Biochemist: Let's start with the surface the binder covers. The target is a ribbon-helix-helix CopG family protein from Acidobacteriaceae, and the covered face is almost entirely helical: a greasy strip of leucines, valines and a phenylalanine, bordered by acidic and basic side chains. The binder is a 63-residue minibinder that lays two helices and the loop between them on that face. Everything we discuss, structures and binding effects alike, comes from computation, with no laboratory measurement behind it.
Target sequence: MQSGNITSAHLPQRLRGRVARTRSIGTKLTPDEERKIVAAAEEDGKAPSEWAREILLRAAVHRNSEEMERHIFTELVGLQMLLMNTLEPVLCGERLTREEAATKFRQVQKGKAAQAQELLNRRAEAKEN
Starting binder: MKFSTKEATLEFLKDSSKQLDYLEKLVAKTDKLSPSEKRKAKKVLRAVLKIASKAKKFILSSN

Predicted complex (target, then binder):
């Protein structure tokens, strides 16, 4: 166990910042699944367990990162929608009441996820063509 | 190969940079707002640019 400031006096300084790998997670594989995993690890020059650990950690980090990235993208799309449907018209001379502005804000909040998904779909399609 | 959200965000920020530049020029040139209203509009655009910059840094640093 990695110790804190007070308790670290009993550990060699080199070991104080290192966390030992003491836990495992197991799953059952068919022979074909095992063969595929071993081959992939071998291609990367790694032991199967080390390869699997790296893949699992990457997937765990990537899933959380992908969700946050999607959220950020959606909010940026919403911000652009709001700038172009409220600020730009005002700069061009349109007047908005408080109620009209609130309505536009609500419309953006309702629509930004769908618009973000549409932009992702269009860019994916363009890349494949 | 599917287009990643990270790639989409970076391309969106590039396109949005052009729209933000357009809006900054509109704020400078418009005769439809009082000086006080222009200051507020400039403040909003600066905040949006700051948010975009932070989002870009986060996206580039993730993973």
């Amino acid at each position: 166990m990695q110790s804190g400031n007070i308790t670290s006096a009993h550990l060699p300084q080199r070991l104080r910042g290192r966390v030992a790998r003491t836990r495992s997670i197991g799953t059952k594989l068919t022979p074909d699944e095992e063969r595929k995993i071993v081959a992939a690890a071998e291609e990367d020059g790694k032991a199967p367990s080390e390869w699997a650990r790296e893949i699992l950690l990457r997937a765990a980090v990537h899933r959380n990162s992908e969700e946050m990235e999607r959220h950020i993208f959606t909010e940026l799309v919403g911000l652009q929608m709001l700038l172009m449907n409220t600020l730009e018209p005002v700069l061009c001379g349109e007047r908005l009441t408080r109620e009209e502005a609130a309505t536009k804000f609500r419309q953006v909040q309702k629509g930004k996820a769908a618009q973000a998904q549409e932009l992702l779909n269009r860019r994916a399609e363009a890349k494949e063509n | 190969m599917k287009f990643s959200t990270k790639e989409a965000t970076l391309e969106f920020l590039k396109d949005s940079s052009k729209q933000l530049d357009y809006l900054e020029k509109l704020v400078a040139k418009t005769d439809k707002l009082s000086p006080s209203e222009k200051r507020k509009a400039k403040k909003v655009l600066r905040a949006v640019l700051k948010i975009a910059s932070k989002a870009k840094k986060f996206i580039l640093s993730s993973n």

Structural biologist: In the starting model, the binder's Phe12 sits in the greasy strip, against the target's Phe73, Leu76, Val77, Gln80 and Leu119. Binder Leu23, Leu26 and Val27 continue along helix 1 towards target Leu91, while helix 2 adds Leu45, Val48, Ile51 and Phe58. Around the edge, binder Glu7 and Glu11 pair with target Lys127 and Arg123, and Tyr22 hydrogen-bonds to target Glu88.

Biochemist: The first variant is Phe3Ile/Lys32Gly/Leu33Val, all in loops. Phe3 packs on target Arg123 and Ala124, Lys32 on Gly93, and Leu33 on Leu91. How does it compare with the starting design?

Structural biologist: It scores below, so the starting design remains the incumbent. Ile3 keeps only a slight contact with target Lys127 and Gly32 has no steady contact, though Val33 still packs on Val90 and Leu91. The loss of side-chain bulk at 3 and 32 probably contributes, but the three mutations aren't separated.

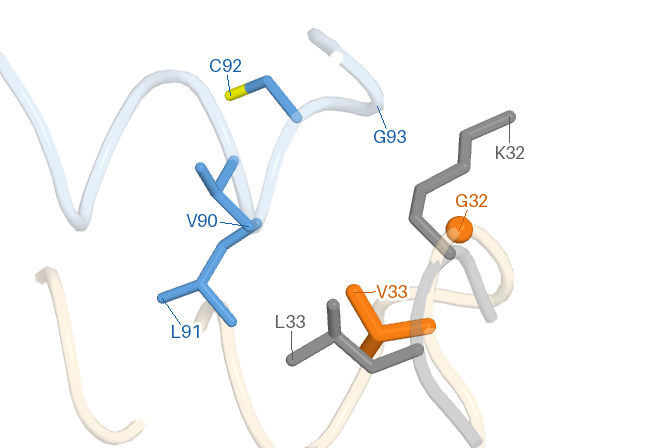
Close-up of Lys32Gly/Leu33Val in the binder, with old side chains gray, new ones orange, and target Val90, Leu91, Cys92 and Gly93 blue. The close-ups each come from a single predicted structure, whose polar contacts are dashed; the text follows the consensus of the predictions, so the two can differ.

Biochemist: Next, Val27Phe alone. Val27 is on helix 1 and packs on target Leu91. What does a large aromatic ring do there?

Structural biologist: It is predicted to be strongly damaging, and the incumbent stands. Phe27 still packs on Leu91, but binder Leu23 loses its packing on target Leu83, and Leu45 its packing on Leu87. The larger side chain may be disturbing its neighbours, costing more than it adds.

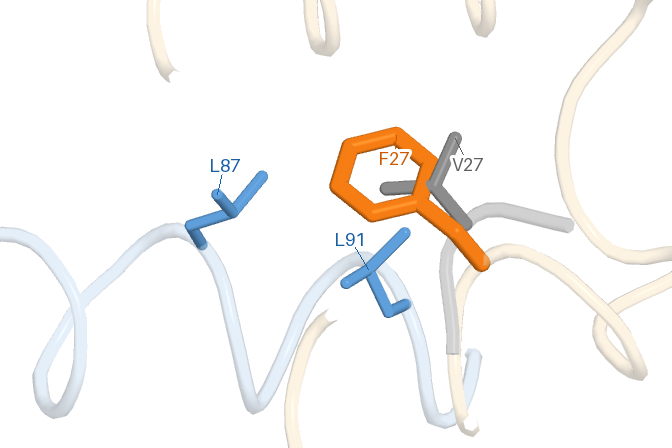
Close-up of Val27Phe in the binder, with target Leu87 and Leu91.

Biochemist: Now helix 2, with Val48Ile/Ile51Gly/Ile59Val. Val48 packs on target Leu79 and Leu83, Ile51 on Leu79, and Ile59 on Glu69.

Structural biologist: Predicted binding is greatly reduced, and the incumbent is unchanged. The model can't place this variant reliably, so there are no new contacts to read. Glycine removes a greasy side chain and tends to loosen helices, which makes Ile51Gly a likely contributor, though not a proven one.

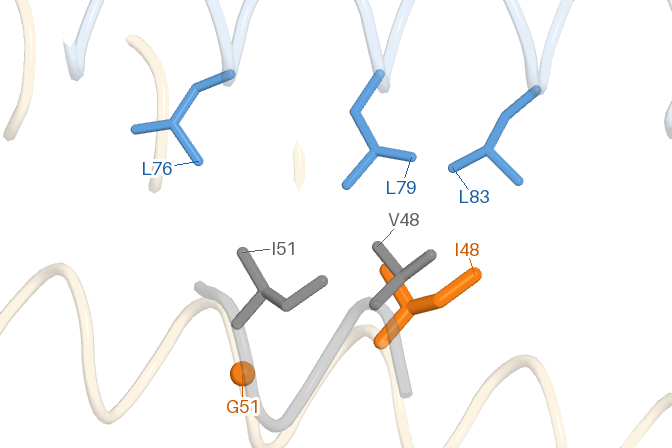
Close-up of Val48Ile/Ile51Gly in the binder, with target Leu76, Leu79 and Leu83.

Biochemist: Back to position 27, this time with Val27Thr. Threonine is close to valine in size but carries a hydroxyl. The old valine's partner is again target Leu91.

Structural biologist: This one scores above the incumbent and replaces it, so Thr27 is carried forward. Thr27 still packs on Leu91, and binder Leu33 now also reaches target Val90. Taken with the phenylalanine result, this suggests that the site prefers a compact side chain and accepts some polarity.

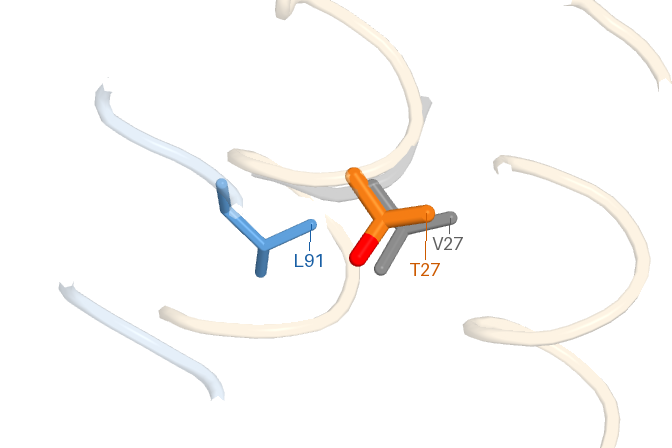
Close-up of Val27Thr in the binder, with target Leu91.

Biochemist: With Thr27 in place, the next variant is Met1Ser/Thr5Met/Leu33Val. Met1 just grazes target Lys127, Thr5 packs on Glu69 and Arg70, and Leu33 packs on Val90 and Leu91.

Structural biologist: Together they are expected to enhance affinity, and all three join the incumbent. Met5 keeps Glu69 and Arg70 and adds target Phe73 and Leu120. Ser1 makes only a faint contact with Ala124, and Val33 holds both of its partners. The longer, greasier Met5 is the plausible source of the gain, but no variant tests it alone.

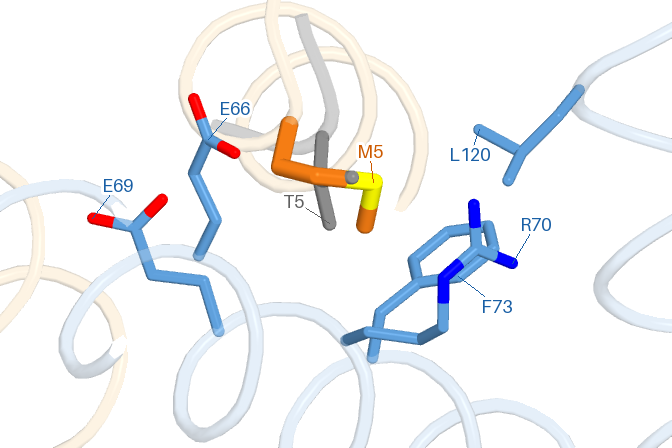
Close-up of Thr5Met in the binder, with target Glu66, Glu69, Arg70, Phe73 and Leu120.

Biochemist: Then Phe12Tyr/Thr27Phe/Phe58Tyr. Phe12 fills the greasy strip between target Phe73 and Leu119, Thr27 lightly touches Leu91, and Phe58 packs on Met68 and Ile72.

Structural biologist: The modelled interaction gets much weaker, and the incumbent holds. The predicted pose is too uncertain to yield contacts. Phe27 already does badly by itself; the two tyrosines would also bring hydroxyls to greasy surroundings, but their share can't be told apart.

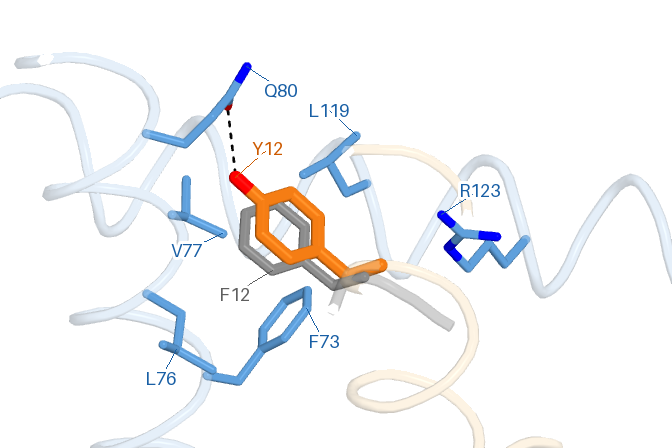
Close-up of Phe12Tyr in the binder, with target Phe73, Leu76, Val77, Gln80, Leu119 and Arg123.

Biochemist: Consider Glu11Arg/Tyr22Lys/Leu45Phe. Glu11 forms a salt bridge with target Arg123, Tyr22 hydrogen-bonds to and packs on Glu88, and Leu45 packs on Leu87.

Structural biologist: It falls far below the incumbent, which stays. Arg11 now sits beside target Arg123, like charge against like, and Lys22 finds no steady partner. Phe45 does keep Leu87, but binder Leu23 loses Leu83. Charge repulsion at 11 is a reasonable suspect, with the lost Tyr22 contacts another.

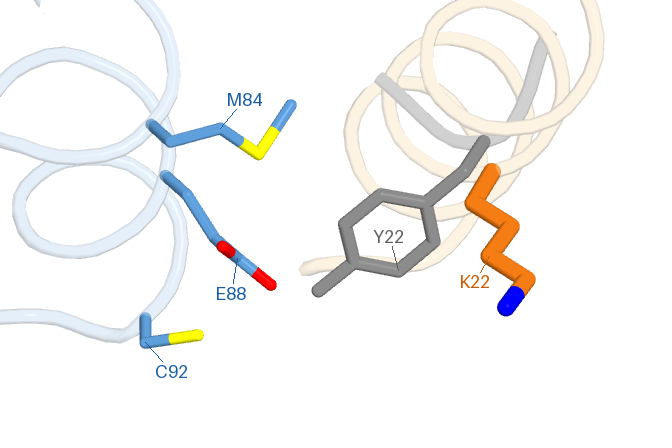
Close-up of Tyr22Lys in the binder, with target Met84, Glu88 and Cys92.

Biochemist: Phe12Ala tests the central aromatic on its own. The phenylalanine touches five target residues: Phe73, Leu76, Val77, Gln80 and Leu119.

Structural biologist: Predicted binding is reduced, so Phe12 stays in the incumbent. Ala12 retains only Phe73. Binder Thr9 picks up packing on that same phenylalanine, and Ser62 a hydrogen bond to Glu69, yet these don't make up the difference. The likely reason is simple: alanine is too small to fill the space.

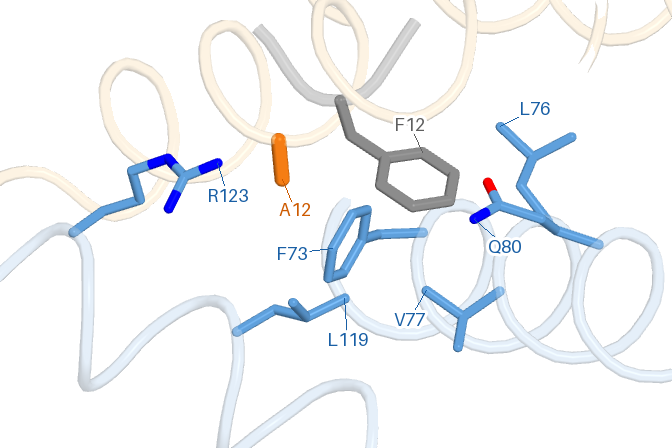
Close-up of Phe12Ala in the binder, with target Phe73, Leu76, Val77, Gln80, Leu119 and Arg123.

Biochemist: And Phe12Leu, at the same spot with the same five partners to keep?

Structural biologist: Predicted binding is essentially unchanged, so the incumbent keeps Phe12. Leu12 still packs on target Phe73, Leu76 and Val77, but not on Gln80 or Leu119. Elsewhere, binder Glu7 gains a salt bridge with Lys127. It seems that greasy bulk matters here more than an aromatic ring.

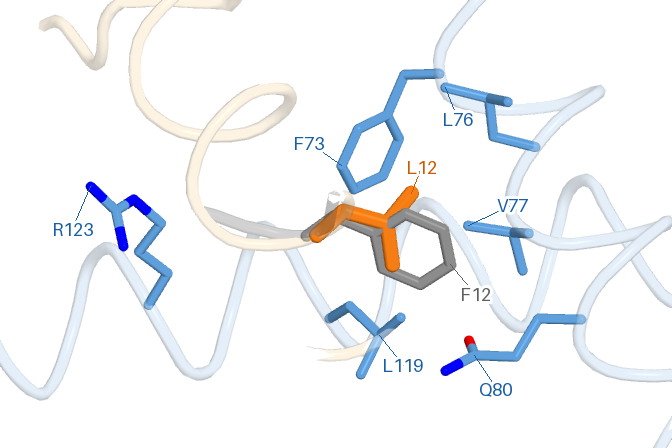
Close-up of Phe12Leu in the binder, with target Phe73, Leu76, Val77, Gln80, Leu119 and Arg123.

Biochemist: Asp15Trp swaps a small acid for the largest aromatic. Asp15 forms a salt bridge with target Arg123.

Structural biologist: It is predicted to be tolerated, with no clear gain or loss, and the incumbent is kept. Trp15 gives up the salt bridge but packs on target Gln80, and binder Ser16 gains a hydrogen bond to Gln80. New packing may be offsetting the lost charge pair.

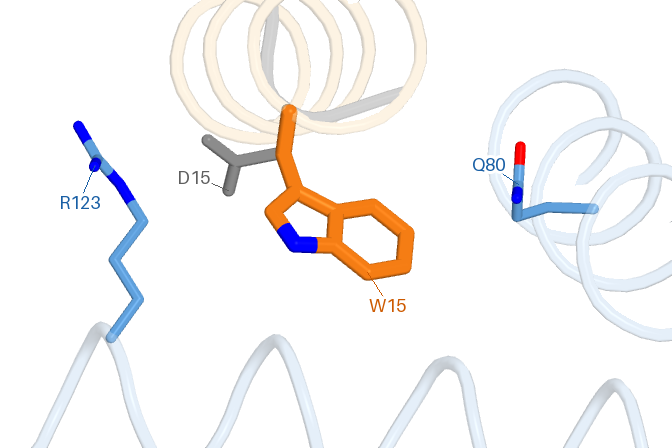
Close-up of Asp15Trp in the binder, with target Gln80 and Arg123.

Biochemist: What about Leu23Tyr/Lys32Asn/Ile59Arg? Leu23 packs on target Leu83, Met84 and Glu88, Lys32 on Cys92 and Gly93, and Ile59 on Glu69.

Structural biologist: The prediction is strongly damaging, and the incumbent survives. No trustworthy pose emerges, so the contacts can't assign blame. Tyr23 would put a bulkier, more polar group where leucine meets a largely greasy patch, which may matter, but the mutations were only tried together.

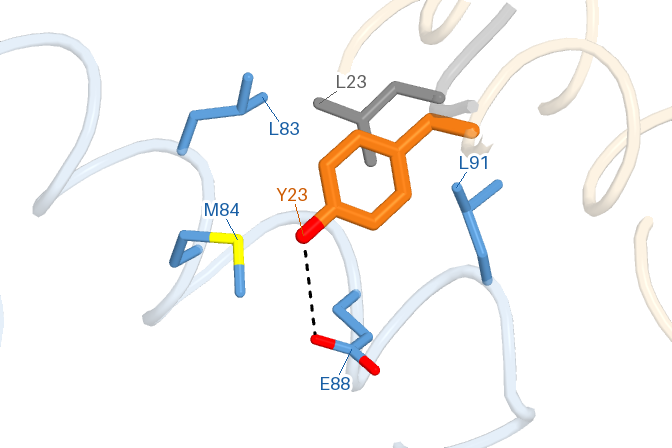
Close-up of Leu23Tyr in the binder, with target Leu83, Met84, Glu88 and Leu91.

Biochemist: Next is Ala8Asn/Gln19Leu/Ala55Thr. Ala8 only brushes target Phe73, Leu120 and Arg123, Gln19 lightly touches Gln80 and Met84, and Ala55 packs on Leu76.

Structural biologist: The modelled interaction gets stronger, and all three mutations enter the incumbent. Asn8 packs on target Leu120 and hydrogen-bonds to Arg123, while Leu19 packs on Gln80 and Met84. Thr55 has only slight contact with Ile72 and Leu76. The new contacts at 8 and 19 fit the improvement, though the credit can't be divided.

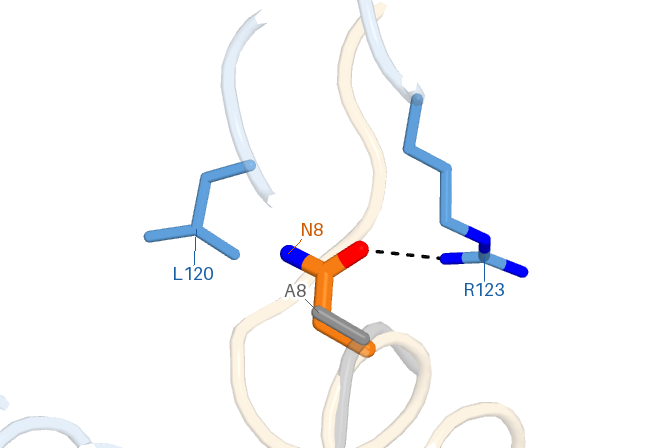
Close-up of Ala8Asn in the binder, with target Leu120 and Arg123.

Biochemist: Thr9Ala looks modest on paper. Thr9 makes only light contact with target Glu69, Phe73 and Leu76.

Structural biologist: Yet it is expected to reduce affinity sharply, and the incumbent keeps Thr9. Ala9 still brushes Phe73 but loses the other two. Such faint contacts don't explain so large a drop, and I'd leave the cause open.

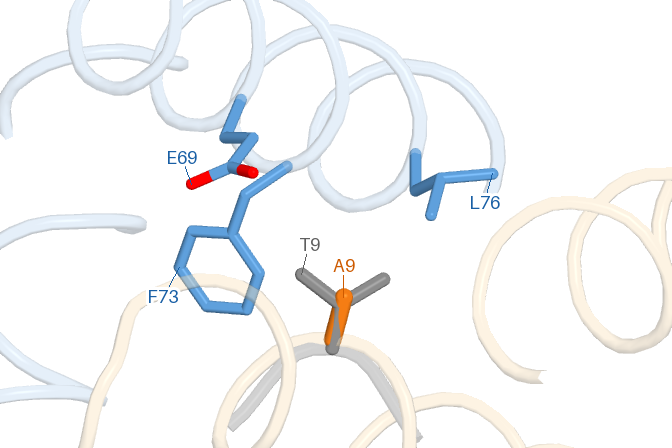
Close-up of Thr9Ala in the binder, with target Glu69, Phe73 and Leu76.

Biochemist: Now Phe12Asp/Leu19Thr/Thr30Ile. Phe12 has its five partners, Leu19 packs on target Gln80 and Met84, and Thr30's side chain hydrogen-bonds to the backbone of Leu91.

Structural biologist: It scores far below the incumbent, which remains. The complex isn't predicted with confidence, so there are no new contacts to interpret. Asp12 would place a negative charge in the greasy strip, a probable problem, and Ile30 cannot make threonine's side-chain hydrogen bond. Their separate costs are unknown.

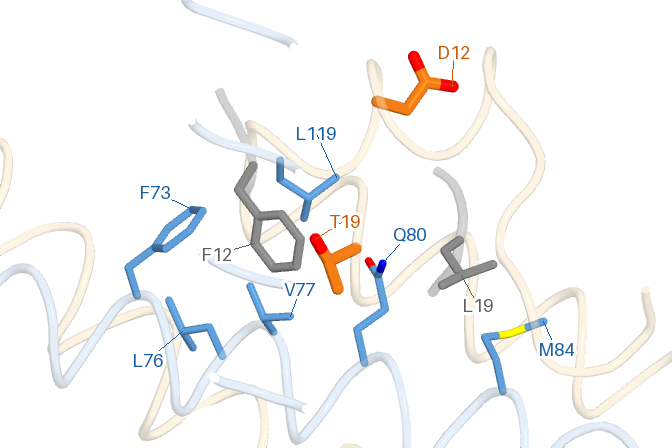
Close-up of Phe12Asp/Leu19Thr, laid onto the earlier design's pose, with target Phe73, Leu76, Val77, Gln80, Met84 and Leu119.

Biochemist: Lys2Glu reverses a charge in the N-terminal loop. Lys2 grazes target Lys127, so the old pairing is like with like.

Structural biologist: Even so, predicted binding is about the same, and the incumbent keeps Lys2. Glu2 has no steady contact with the target, so the opposite charge apparently finds nothing to grip. Binder Thr30 also loses its packing on Leu91, without a visible penalty.

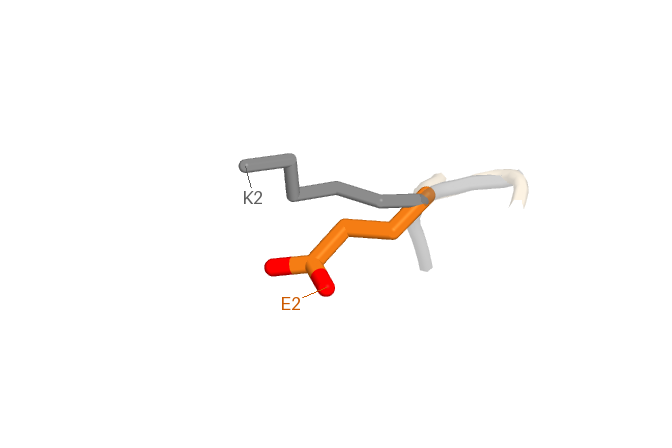
Close-up of Lys2Glu in the binder, with no target residue close enough to be drawn.

Biochemist: And Ser1Glu/Ser16Lys/Leu19Tyr? Ser1 faintly touches target Lys127 and Glu128, Ser16 hydrogen-bonds to Gln80, and Leu19 packs on Gln80 and Met84.

Structural biologist: It is predicted to be severely damaging, so the incumbent is retained. The binder's placement is again unreliable. Replacing Ser16 and Leu19 puts two established contacts at risk, but the variant doesn't show which change matters most.

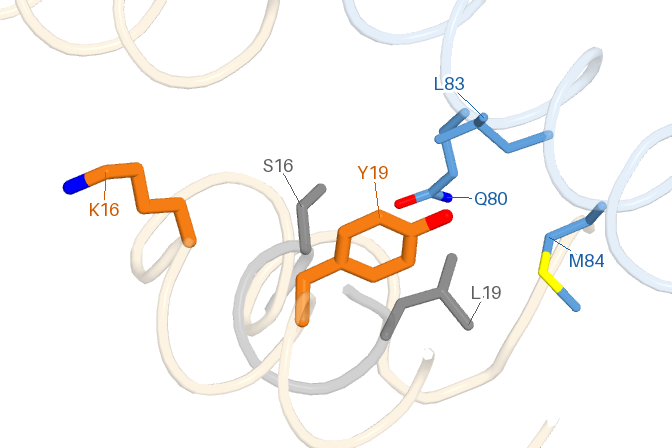
Close-up of Ser16Lys/Leu19Tyr, laid onto the earlier design's pose, with target Gln80, Leu83 and Met84.

Biochemist: So which design stands as the overall best?

Structural biologist: The one that carries Met1Ser, Thr5Met, Ala8Asn, Gln19Leu, Val27Thr, Leu33Val and Ala55Thr. It is predicted to bind far better than the starting design, with a confidently modelled interface.
Best design: SKFSMKENTLEFLKDSSKLLDYLEKLTAKTDKVSPSEKRKAKKVLRAVLKIASKTKKFILSSN

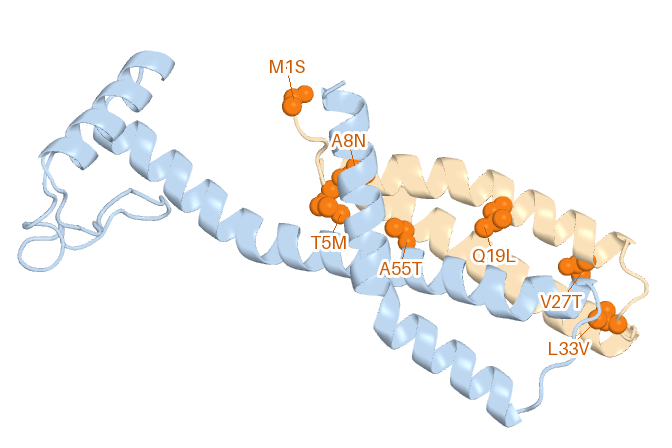
The whole final complex, with the target pale blue, the binder pale orange, and side chains that differ from the start shown as orange spheres.

Biochemist: What, then, does this target want from a binder?

Structural biologist: The predictions favor a greasy ridge along helix 1. Position 12 carries much of it: phenylalanine and leucine do equally well, alanine is worse, and the variants with tyrosine or aspartate there fail, though in company. Leu23 and Leu26 extend the ridge, and Met5 and Leu19 appear to strengthen it, each known only from a combined gain. Position 27 wants something compact, with threonine above valine and phenylalanine poor.

Biochemist: And the polar edge and helix 2?

Structural biologist: Keep Tyr22 near target Glu88, Glu11 near Arg123, and Thr30 by the backbone of Leu91; changes there lose, but only in combinations. Asn8 looks useful beside Arg123, with the same doubt. Keep Thr9, even without a clear reason. Positions 2 and 15 are more forgiving. On helix 2, Val48, Ile51 and Phe58 are best left greasy, since the variants that alter them all score badly. Above all, avoid shrinking position 12, crowding position 27, or setting a positive charge against target Arg123.